Interviewer: What chemical problem does this site pose?

Designer: The target, a DUF1876 domain-containing protein from Rhodoblastus sp., offers a mostly helical surface where leucine, isoleucine and alanine lie among charged residues. A binder has to cover the greasy parts without burying charges unpaired.

Interviewer: The target sequence is: MALFHMQIVAPDGRDPTECQAELASSRDVWRWIEHVVLRDAHRDGTIRVRDARGDVVVLTGARAARACAIARRTGDALERLAIAV

The starting design, a 94-residue minibinder, is: GPLLDSEEFERLLRRYERALKKSRDDPSDYEKAVKVLGKLIRIFIRILLENPDADADELVEDFANRVKKVMKKEGVSRDEMKDIIMDALFAAAA

Co-folded model of the target and the binder:
């Protein structure tokens, strides 16, 4: 388990949102980002994730991350329905 | 619901159905059908991005069911569905 810190900064640079999570590894960081952006669909701005040493491991736009999350969920749903038949 | 009942979405879904039907008669039309499905996926993503209050999980399921219904109507097998979906997701990303 490793500790990661997320900062989401609004487009105007105001009202940063910060949260943290313990993840099994850095491979889980994108899943965490997807969870956050799908739960807060109004969120815009820049997402920066740092590891415990303070190194930035992901830098992405919130809208872009949400589009990617929707695309992945859509693909998963289509594949799941194809298998179930 | 009503977000997937728009004229734009319904028109593109019908366009996909026609393109898929043609590809069943002529395999050279396969890539065109895949590109139309990719465009339908792009439109769906845009609808969700433009409607942040909508229930994303519910709409994703609704979208997937509509696409599956069209594929089953045209006799697409499970293995073919997997291939078509993979190719369409790649096309949507391009």
């Amino acid at each position: 388990m490793a500790l990661f810190h997320m900062q989401i900064v609004a487009p105007d640079g105001r009202d940063p949102t910060e949260c943290q999570a313990e993840l099994a590894s850095s491979r889980d960081v994108w899943r965490w980002i997807e969870h956050v952006v799908l739960r807060d669909a109004h969120r815009d701005g820049t997402i920066r994730v740092r590891d415990a040493r303070g190194d930035v491991v992901v830098l992405t736009g919130a809208r872009a991350a949400r589009a990617c999350a929707i695309a992945r969920r859509t693909g998963d749903a289509l594949e799941r329905l194809a298998i179930a038949v | 619901g009503p977000l997937l009942d728009s004229e734009e979405f319904e028109r593109l879904l019908r366009r996909y159905e026609r393109a898929l039907k043609k590809s069943r008669d002529d395999p050279s039309d396969y890539e065109k059908a895949v590109k139309v499905l990719g465009k339908l996926i792009r439109i769906f993503i845009r609808i969700l991005l433009e409607n942040p209050d909508a229930d994303a999980d519910e709409l994703v399921e609704d979208f997937a069911n509509r696409v599956k219904k069209v594929m089953k109507k045209e006799g697409v097998s499970r293995d073919e569905m997997k291939d078509i979906i993979m190719d369409a997701l790649f096309a949507a990303a391009a």

Designer: All structures and binding effects here are model predictions, and experiments might show something different.

Interviewer: What happens with M86L/L89K, in the binder's helix 4?

Designer: The pair is predicted to stabilize the complex and becomes the working design. K89 keeps leucine's packing against the target's G75 and adds a salt bridge to its E79. Position 86 has no steady contact either way, so the bridge is the likelier cause, though it isn't tested alone.

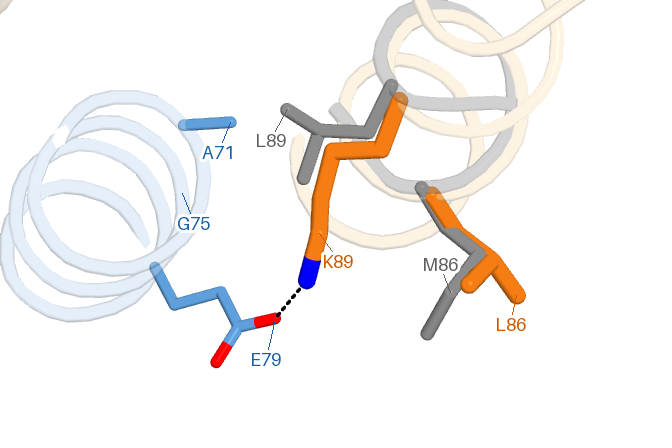
L89K and M86L near the target's A71, G75 and E79, with old side chains gray, new ones orange and target residues blue. Dashes in these pictures mark polar contacts in a single prediction; the text goes by what most predictions agree on, which may be fewer bonds.

Interviewer: And L49M/I85M, in helices 2 and 4?

Designer: This variant is predicted to destabilize the complex. The methionines keep the old partners: the target's R63, R66, A67 and I70 for position 49, and its L78 for position 85. However, the binder's K89 loses its packing and salt bridge, which may outweigh new contacts with the target's I83.

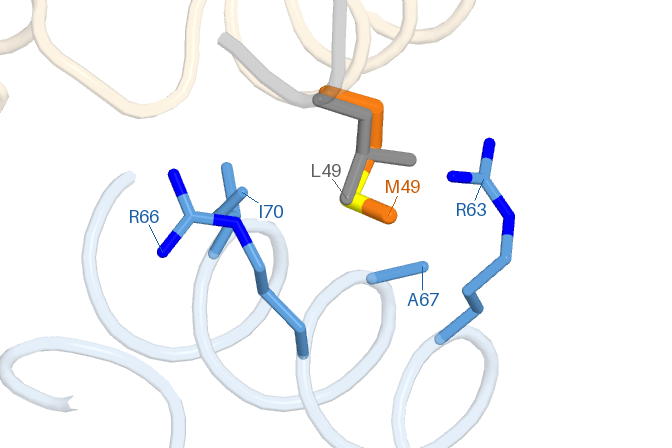
L49M with the target's R63, R66, A67 and I70.

Interviewer: What about F44Q/I45W, in helix 2?

Designer: Predicted stability stays about the same, so neither is kept. Q44 still packs on the target's T74 and adds a hydrogen bond to it. W45 holds the target's I70 and A71 but trades A67 for T74. Gains and losses may cancel.

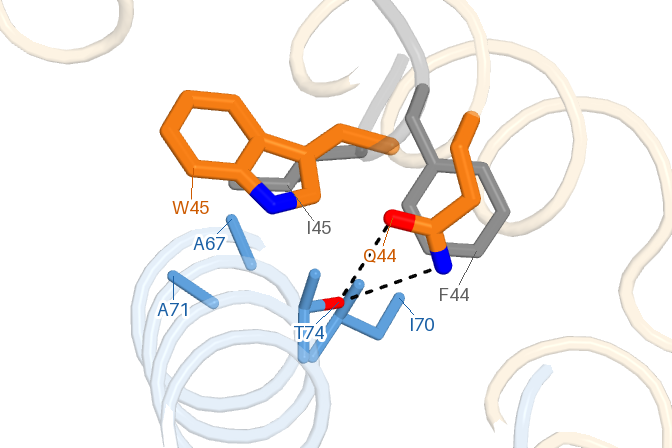
I45W and F44Q beside the target's A67, I70, A71 and T74.

Interviewer: How does N65T/I85V fare?

Designer: It makes little predicted difference. Position 65, in helix 3, only grazes the target's L81 with either residue. Valine at 85 is a carbon shorter than isoleucine but still reaches the target's L78.

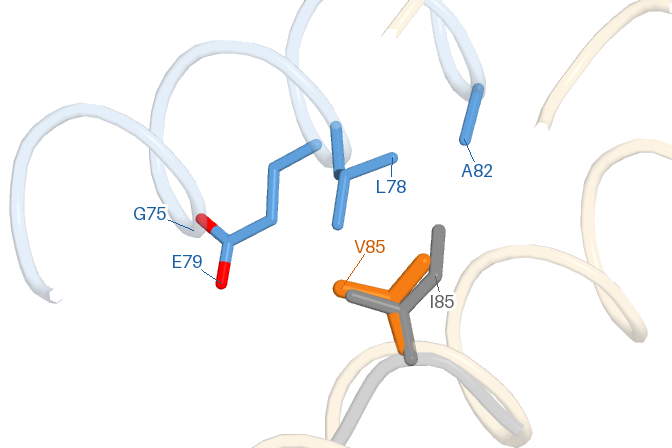
I85V with the target's G75, L78, E79 and A82.

Interviewer: Suppose helix 3 takes D57E/K68R, preserving both charges.

Designer: The predicted effect is roughly neutral. E57 loses aspartate's salt bridge to the target's R73, while R68 keeps the packing on the target's L81 and adds a hydrogen bond to its backbone. One polar contact may pay for the other.

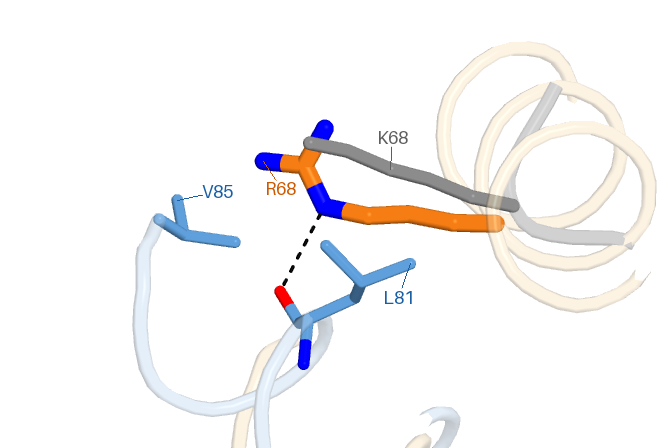
K68R near the target's L81 and V85.

Interviewer: What does I41D/L48K do in helix 2?

Designer: It is predicted to destabilize the complex severely, leaving no reliable binding pose. I41 lightly touches the target's L78, and L48 rests on its I70. Charges beside those hydrocarbon side chains would probably lose water without finding partners, though either change could be responsible.

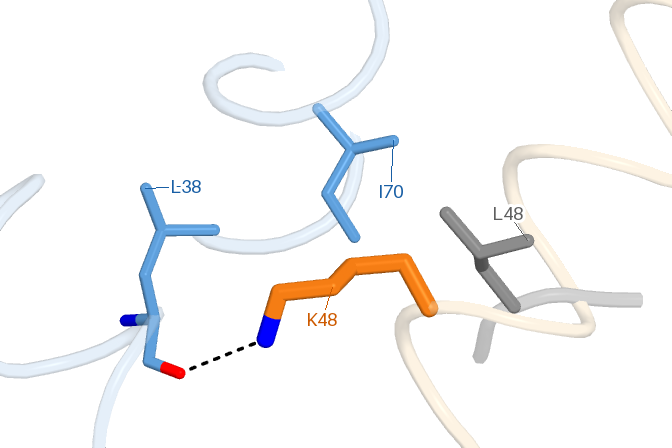
L48K with the target's L38 and I70.

Interviewer: And S6D/I45M/L49E?

Designer: Predicted stability barely moves, but the binder sits differently. M45 leaves the target's A67, I70 and A71 for its T74 and L78, and E49 retains only I70 from leucine's patch. Loop position 6 makes no steady contact either way. Given the shift, this says little about what the original pose tolerates, and the working design stays.

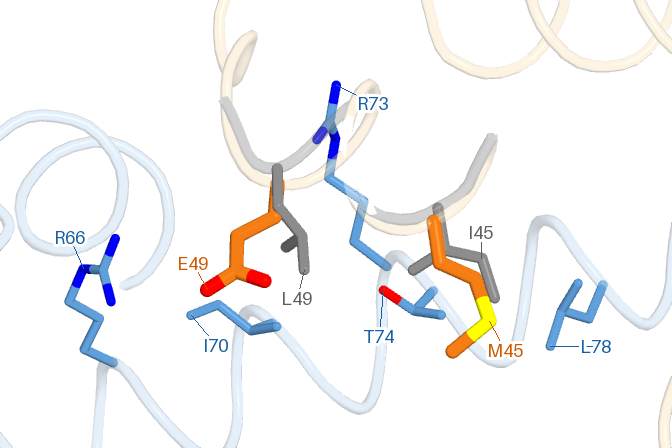
L49E and I45M with the target's R66, I70, R73, T74 and L78, the old binder laid onto the new pose.

Interviewer: What comes of I45M/A54V/A56L?

Designer: Together they are predicted to destabilize the complex. M45 keeps the target's A71 but loses A67 and I70. Loop position 54 stays out of contact, while L56, in helix 3, newly reaches the target's L38. Thinner packing at 45 is a plausible cause.

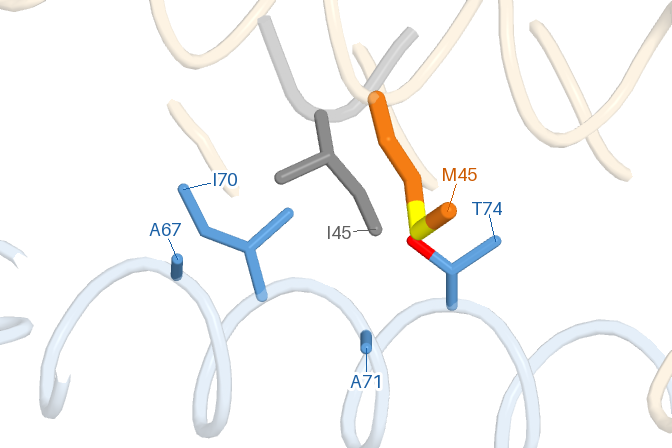
I45M with the target's A67, I70, A71 and T74.

Interviewer: How about two aromatic rings, L48F/L49F?

Designer: A large destabilization is predicted, and no pose can be trusted. Both leucines lie against the target's I70, with L49 also covering its R63, R66 and A67. Adjacent rigid rings may be too bulky to fit against that helix.

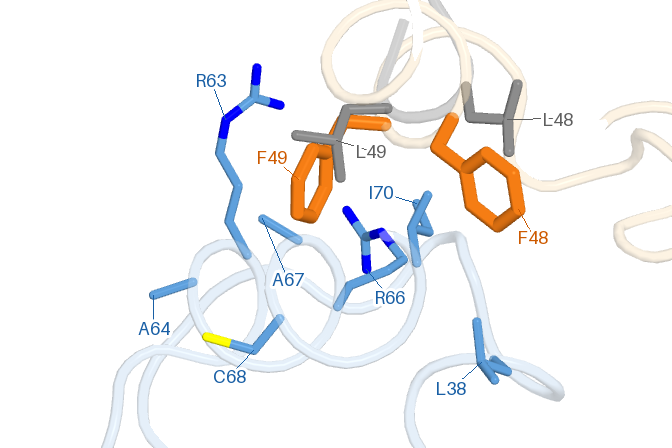
L49F and L48F laid onto the earlier pose, with the target's L38, R63, A64, R66, A67, C68 and I70.

Interviewer: What does V60L do alone, in helix 3?

Designer: It is predicted to destabilize the complex. Valine just brushes the target's R73, T74 and A77, whereas leucine packs on the latter two. But the binder's F63 loses T74, its A64 loses A77, and its E61 loses a salt bridge to the target's R80. The larger side chain seems to displace its neighbours.

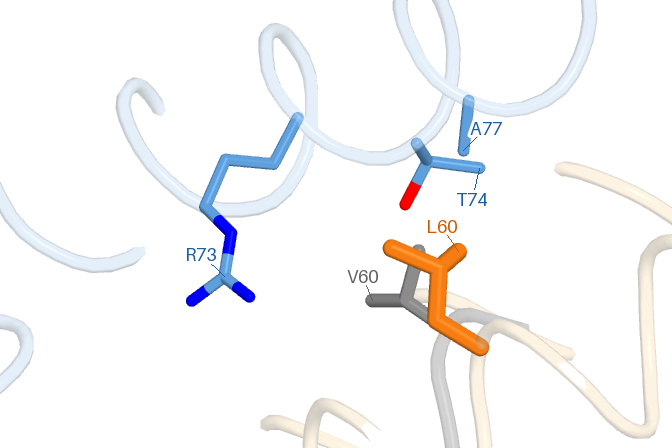
V60L facing the target's R73, T74 and A77.

Interviewer: And D53V/D57K/A64I?

Designer: These are predicted to destabilize the complex sharply, with no dependable pose. Valine cannot make loop residue D53's hydrogen bond to the target's H42. Lysine puts a positive charge where D57 pairs with the target's R73. Isoleucine adds bulk where A64 nestles against the target's A77, L78 and L81. Any of these could contribute.

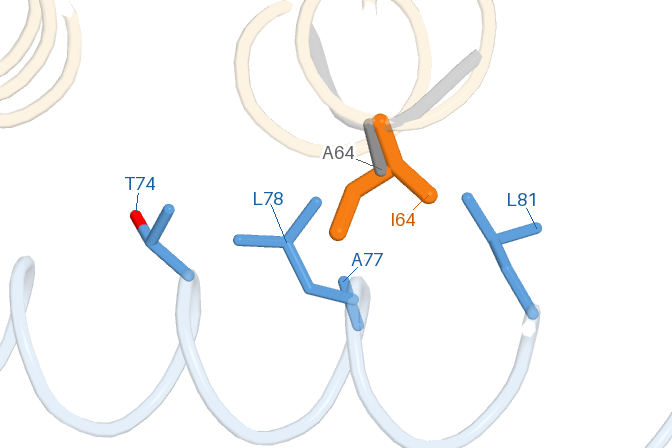
A64I laid onto the earlier pose, with the target's T74, A77, L78 and L81.

Interviewer: What about I43L, in helix 2?

Designer: The predicted complex is essentially as stable as before, and the change isn't kept. Neither isomer has a steady contact with the target.

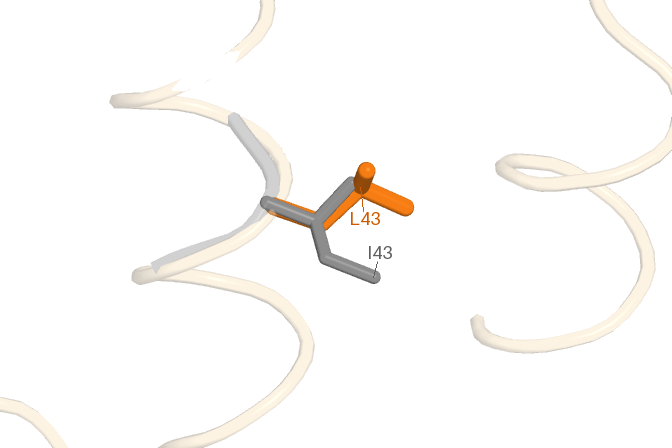
I43L, with no target residue close enough to be drawn.

Interviewer: How does L48A/N65L/K68E turn out?

Designer: This combination is predicted to stabilize the complex, so all three join the working design. A48 still touches the target's I70, and E68 packs on its L81 as lysine does. L65 gives up a faint contact with that leucine, which also gains the binder's M81 and loses its A64. The contacts don't clearly explain the gain, though a negative charge may suit this arginine-rich site.

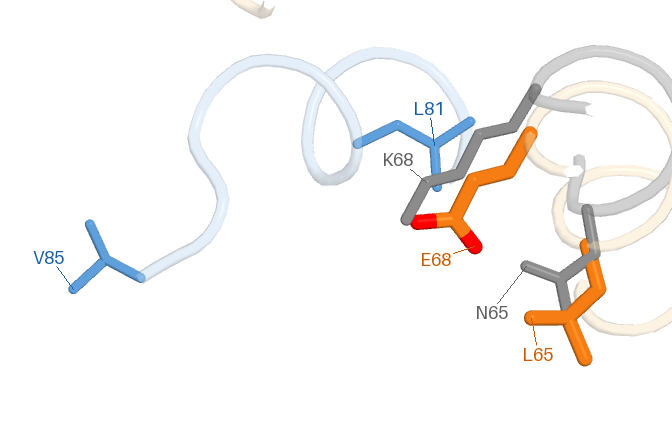
K68E and N65L near the target's L81 and V85.

Interviewer: From there, what does F44N/A48L/L49A do?

Designer: The prediction is a strong destabilization, without a credible pose. It removes the ring lying on the target's T74 and the leucine covering its R66, A67 and I70. Leucine at 48, against I70, is tolerated in earlier designs, so lost packing at 44 and 49 is the likelier cause.

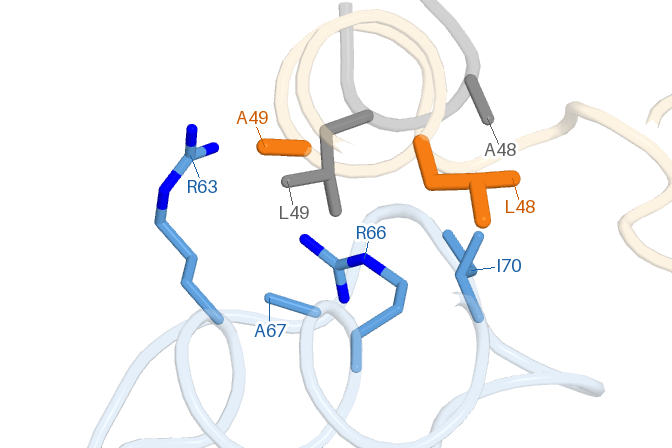
L49A and A48L laid onto the earlier pose, with the target's R63, R66, A67 and I70.

Interviewer: And F44L/D53E?

Designer: That pair is predicted to destabilize the complex. L44 still meets the target's T74, but E53 loses the hydrogen bond to its H42. Nearby packing rearranges too, with the binder's I41 and F63 both leaving the target's L78. Aspartate's shorter reach may matter, although the two effects can't be separated.

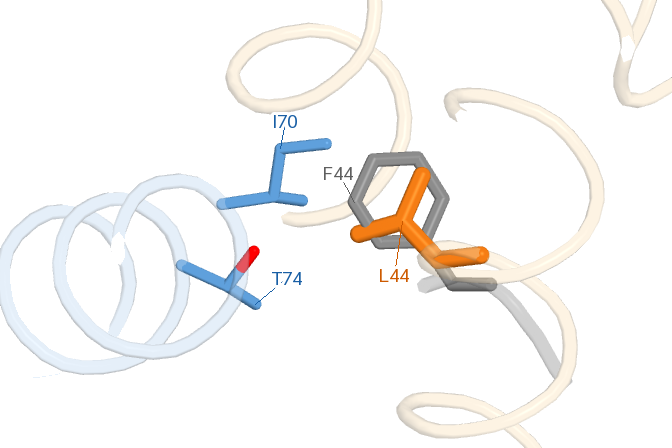
F44L beside the target's I70 and T74.

Interviewer: What happens with E61V/E68Q/I85M?

Designer: It is predicted to destabilize the complex greatly. V61 cannot form the salt bridge to the target's R80. Q68 stays on the target's L81 and adds a backbone hydrogen bond, and M85 stays on its L78. Yet the binder's K89 loses the target's G75 and E79, as in the other I85M variant. Losing both bridges probably contributes.

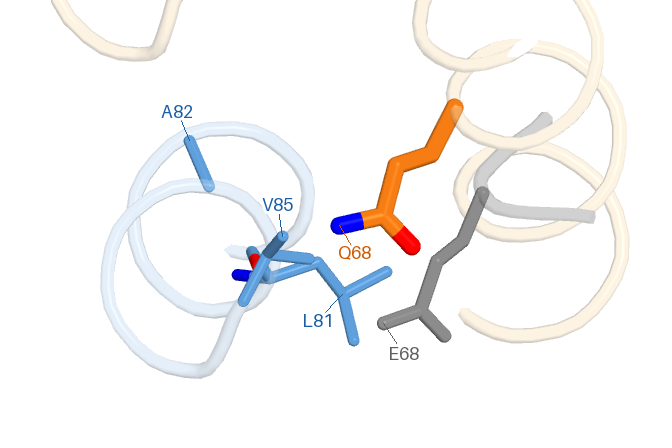
E68Q with the target's L81, A82 and V85.

Interviewer: How about D57E/E61M/M81V?

Designer: Destabilization is predicted for this set. E57 keeps the bridge to the target's R73 this time, but M61 merely skims R80 where glutamate pairs with it. In helix 4, the shorter V81 holds the target's A82 and loses its L81. Both the missing charge and the reduced reach could be costly.

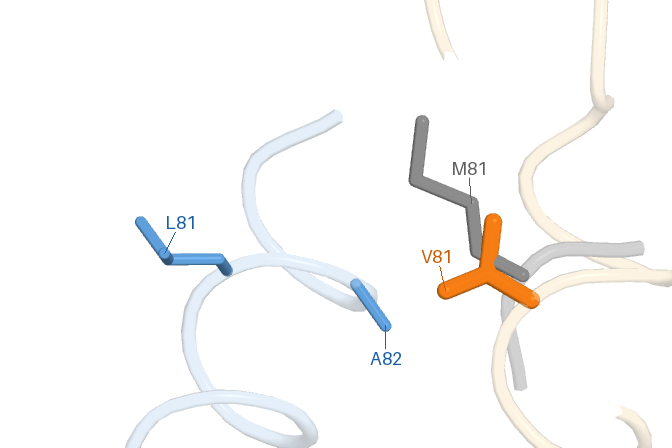
M81V next to the target's L81 and A82.

Interviewer: What does A56L do by itself?

Designer: It is predicted to stabilize the complex and enters the working design. Alanine has no steady contact, while leucine reaches the target's I70, and the binder's I45 regains the target's A67. Covering more nonpolar surface likely helps. In the earlier variant containing A56L, the leucine meets the target's L38 instead, and the companion changes or different background may mask its value.

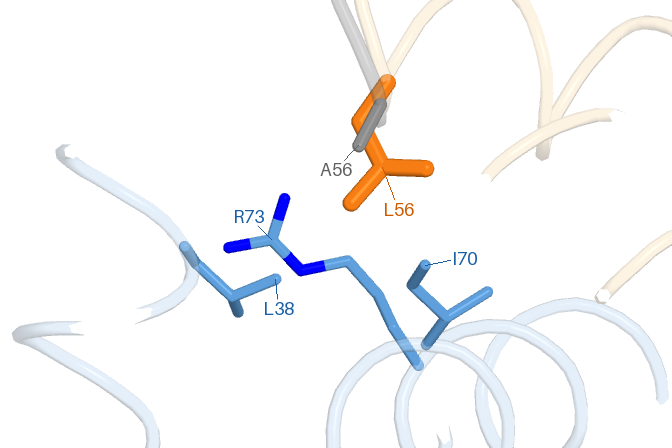
A56L among the target's L38, I70 and R73.

Interviewer: And I45M/E80Q?

Designer: The two are predicted to destabilize the complex. M45 again keeps only the target's A71, giving up A67 and I70, and the binder's R78 loses a hydrogen bond to the backbone of the target's L81. Position 80, in helix 4, has no steady contact either way, which points toward the methionine without proving it.

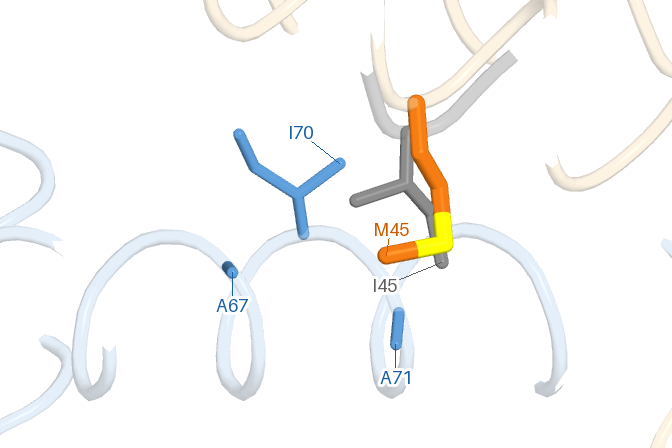
I45M against the target's A67, I70 and A71.

Interviewer: Which design is best overall?

Designer: The one carrying L48A/A56L/N65L/K68E/M86L/L89K. It is predicted to form a far more stable complex than the starting design, with a confidently modelled interface.

Its sequence is: GPLLDSEEFERLLRRYERALKKSRDDPSDYEKAVKVLGKLIRIFIRIALENPDADLDELVEDFALRVEKVMKKEGVSRDEMKDIILDAKFAAAA

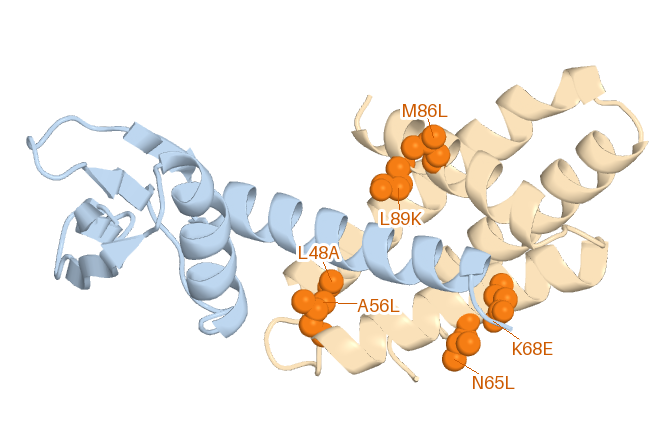
The whole final complex, with the target pale blue, the binder pale orange and side chains that differ from the start as orange spheres.

Interviewer: So what does this target want from a binder?

Designer: The predictions favor a fitted nonpolar core. The binder's I45, L49 and L56 gather around the target's I70, where alanine suffices at 48. Its F44 and F63 cover the target's T74, and its I41, F63, V67 and I85 meet the target's L78. Only the leucine at 56 is shown to help on its own. Valine at 60 is preferred to leucine, and a small residue at 64 looks prudent.

Around that core, they favor matched polar partners: the binder's D53 with the target's H42, acids at 57 and 61 with its R73 and R80, and lysine at 89 with its E79.

They lean against charges at 41 and 48, paired rings at 48 and 49, shrinking 44 and 49 together, and removing the acid at 61. Methionine at 45 or 85 repeatedly comes with lost contacts. Most of these warnings rest on combined changes, so they apply most firmly to those combinations.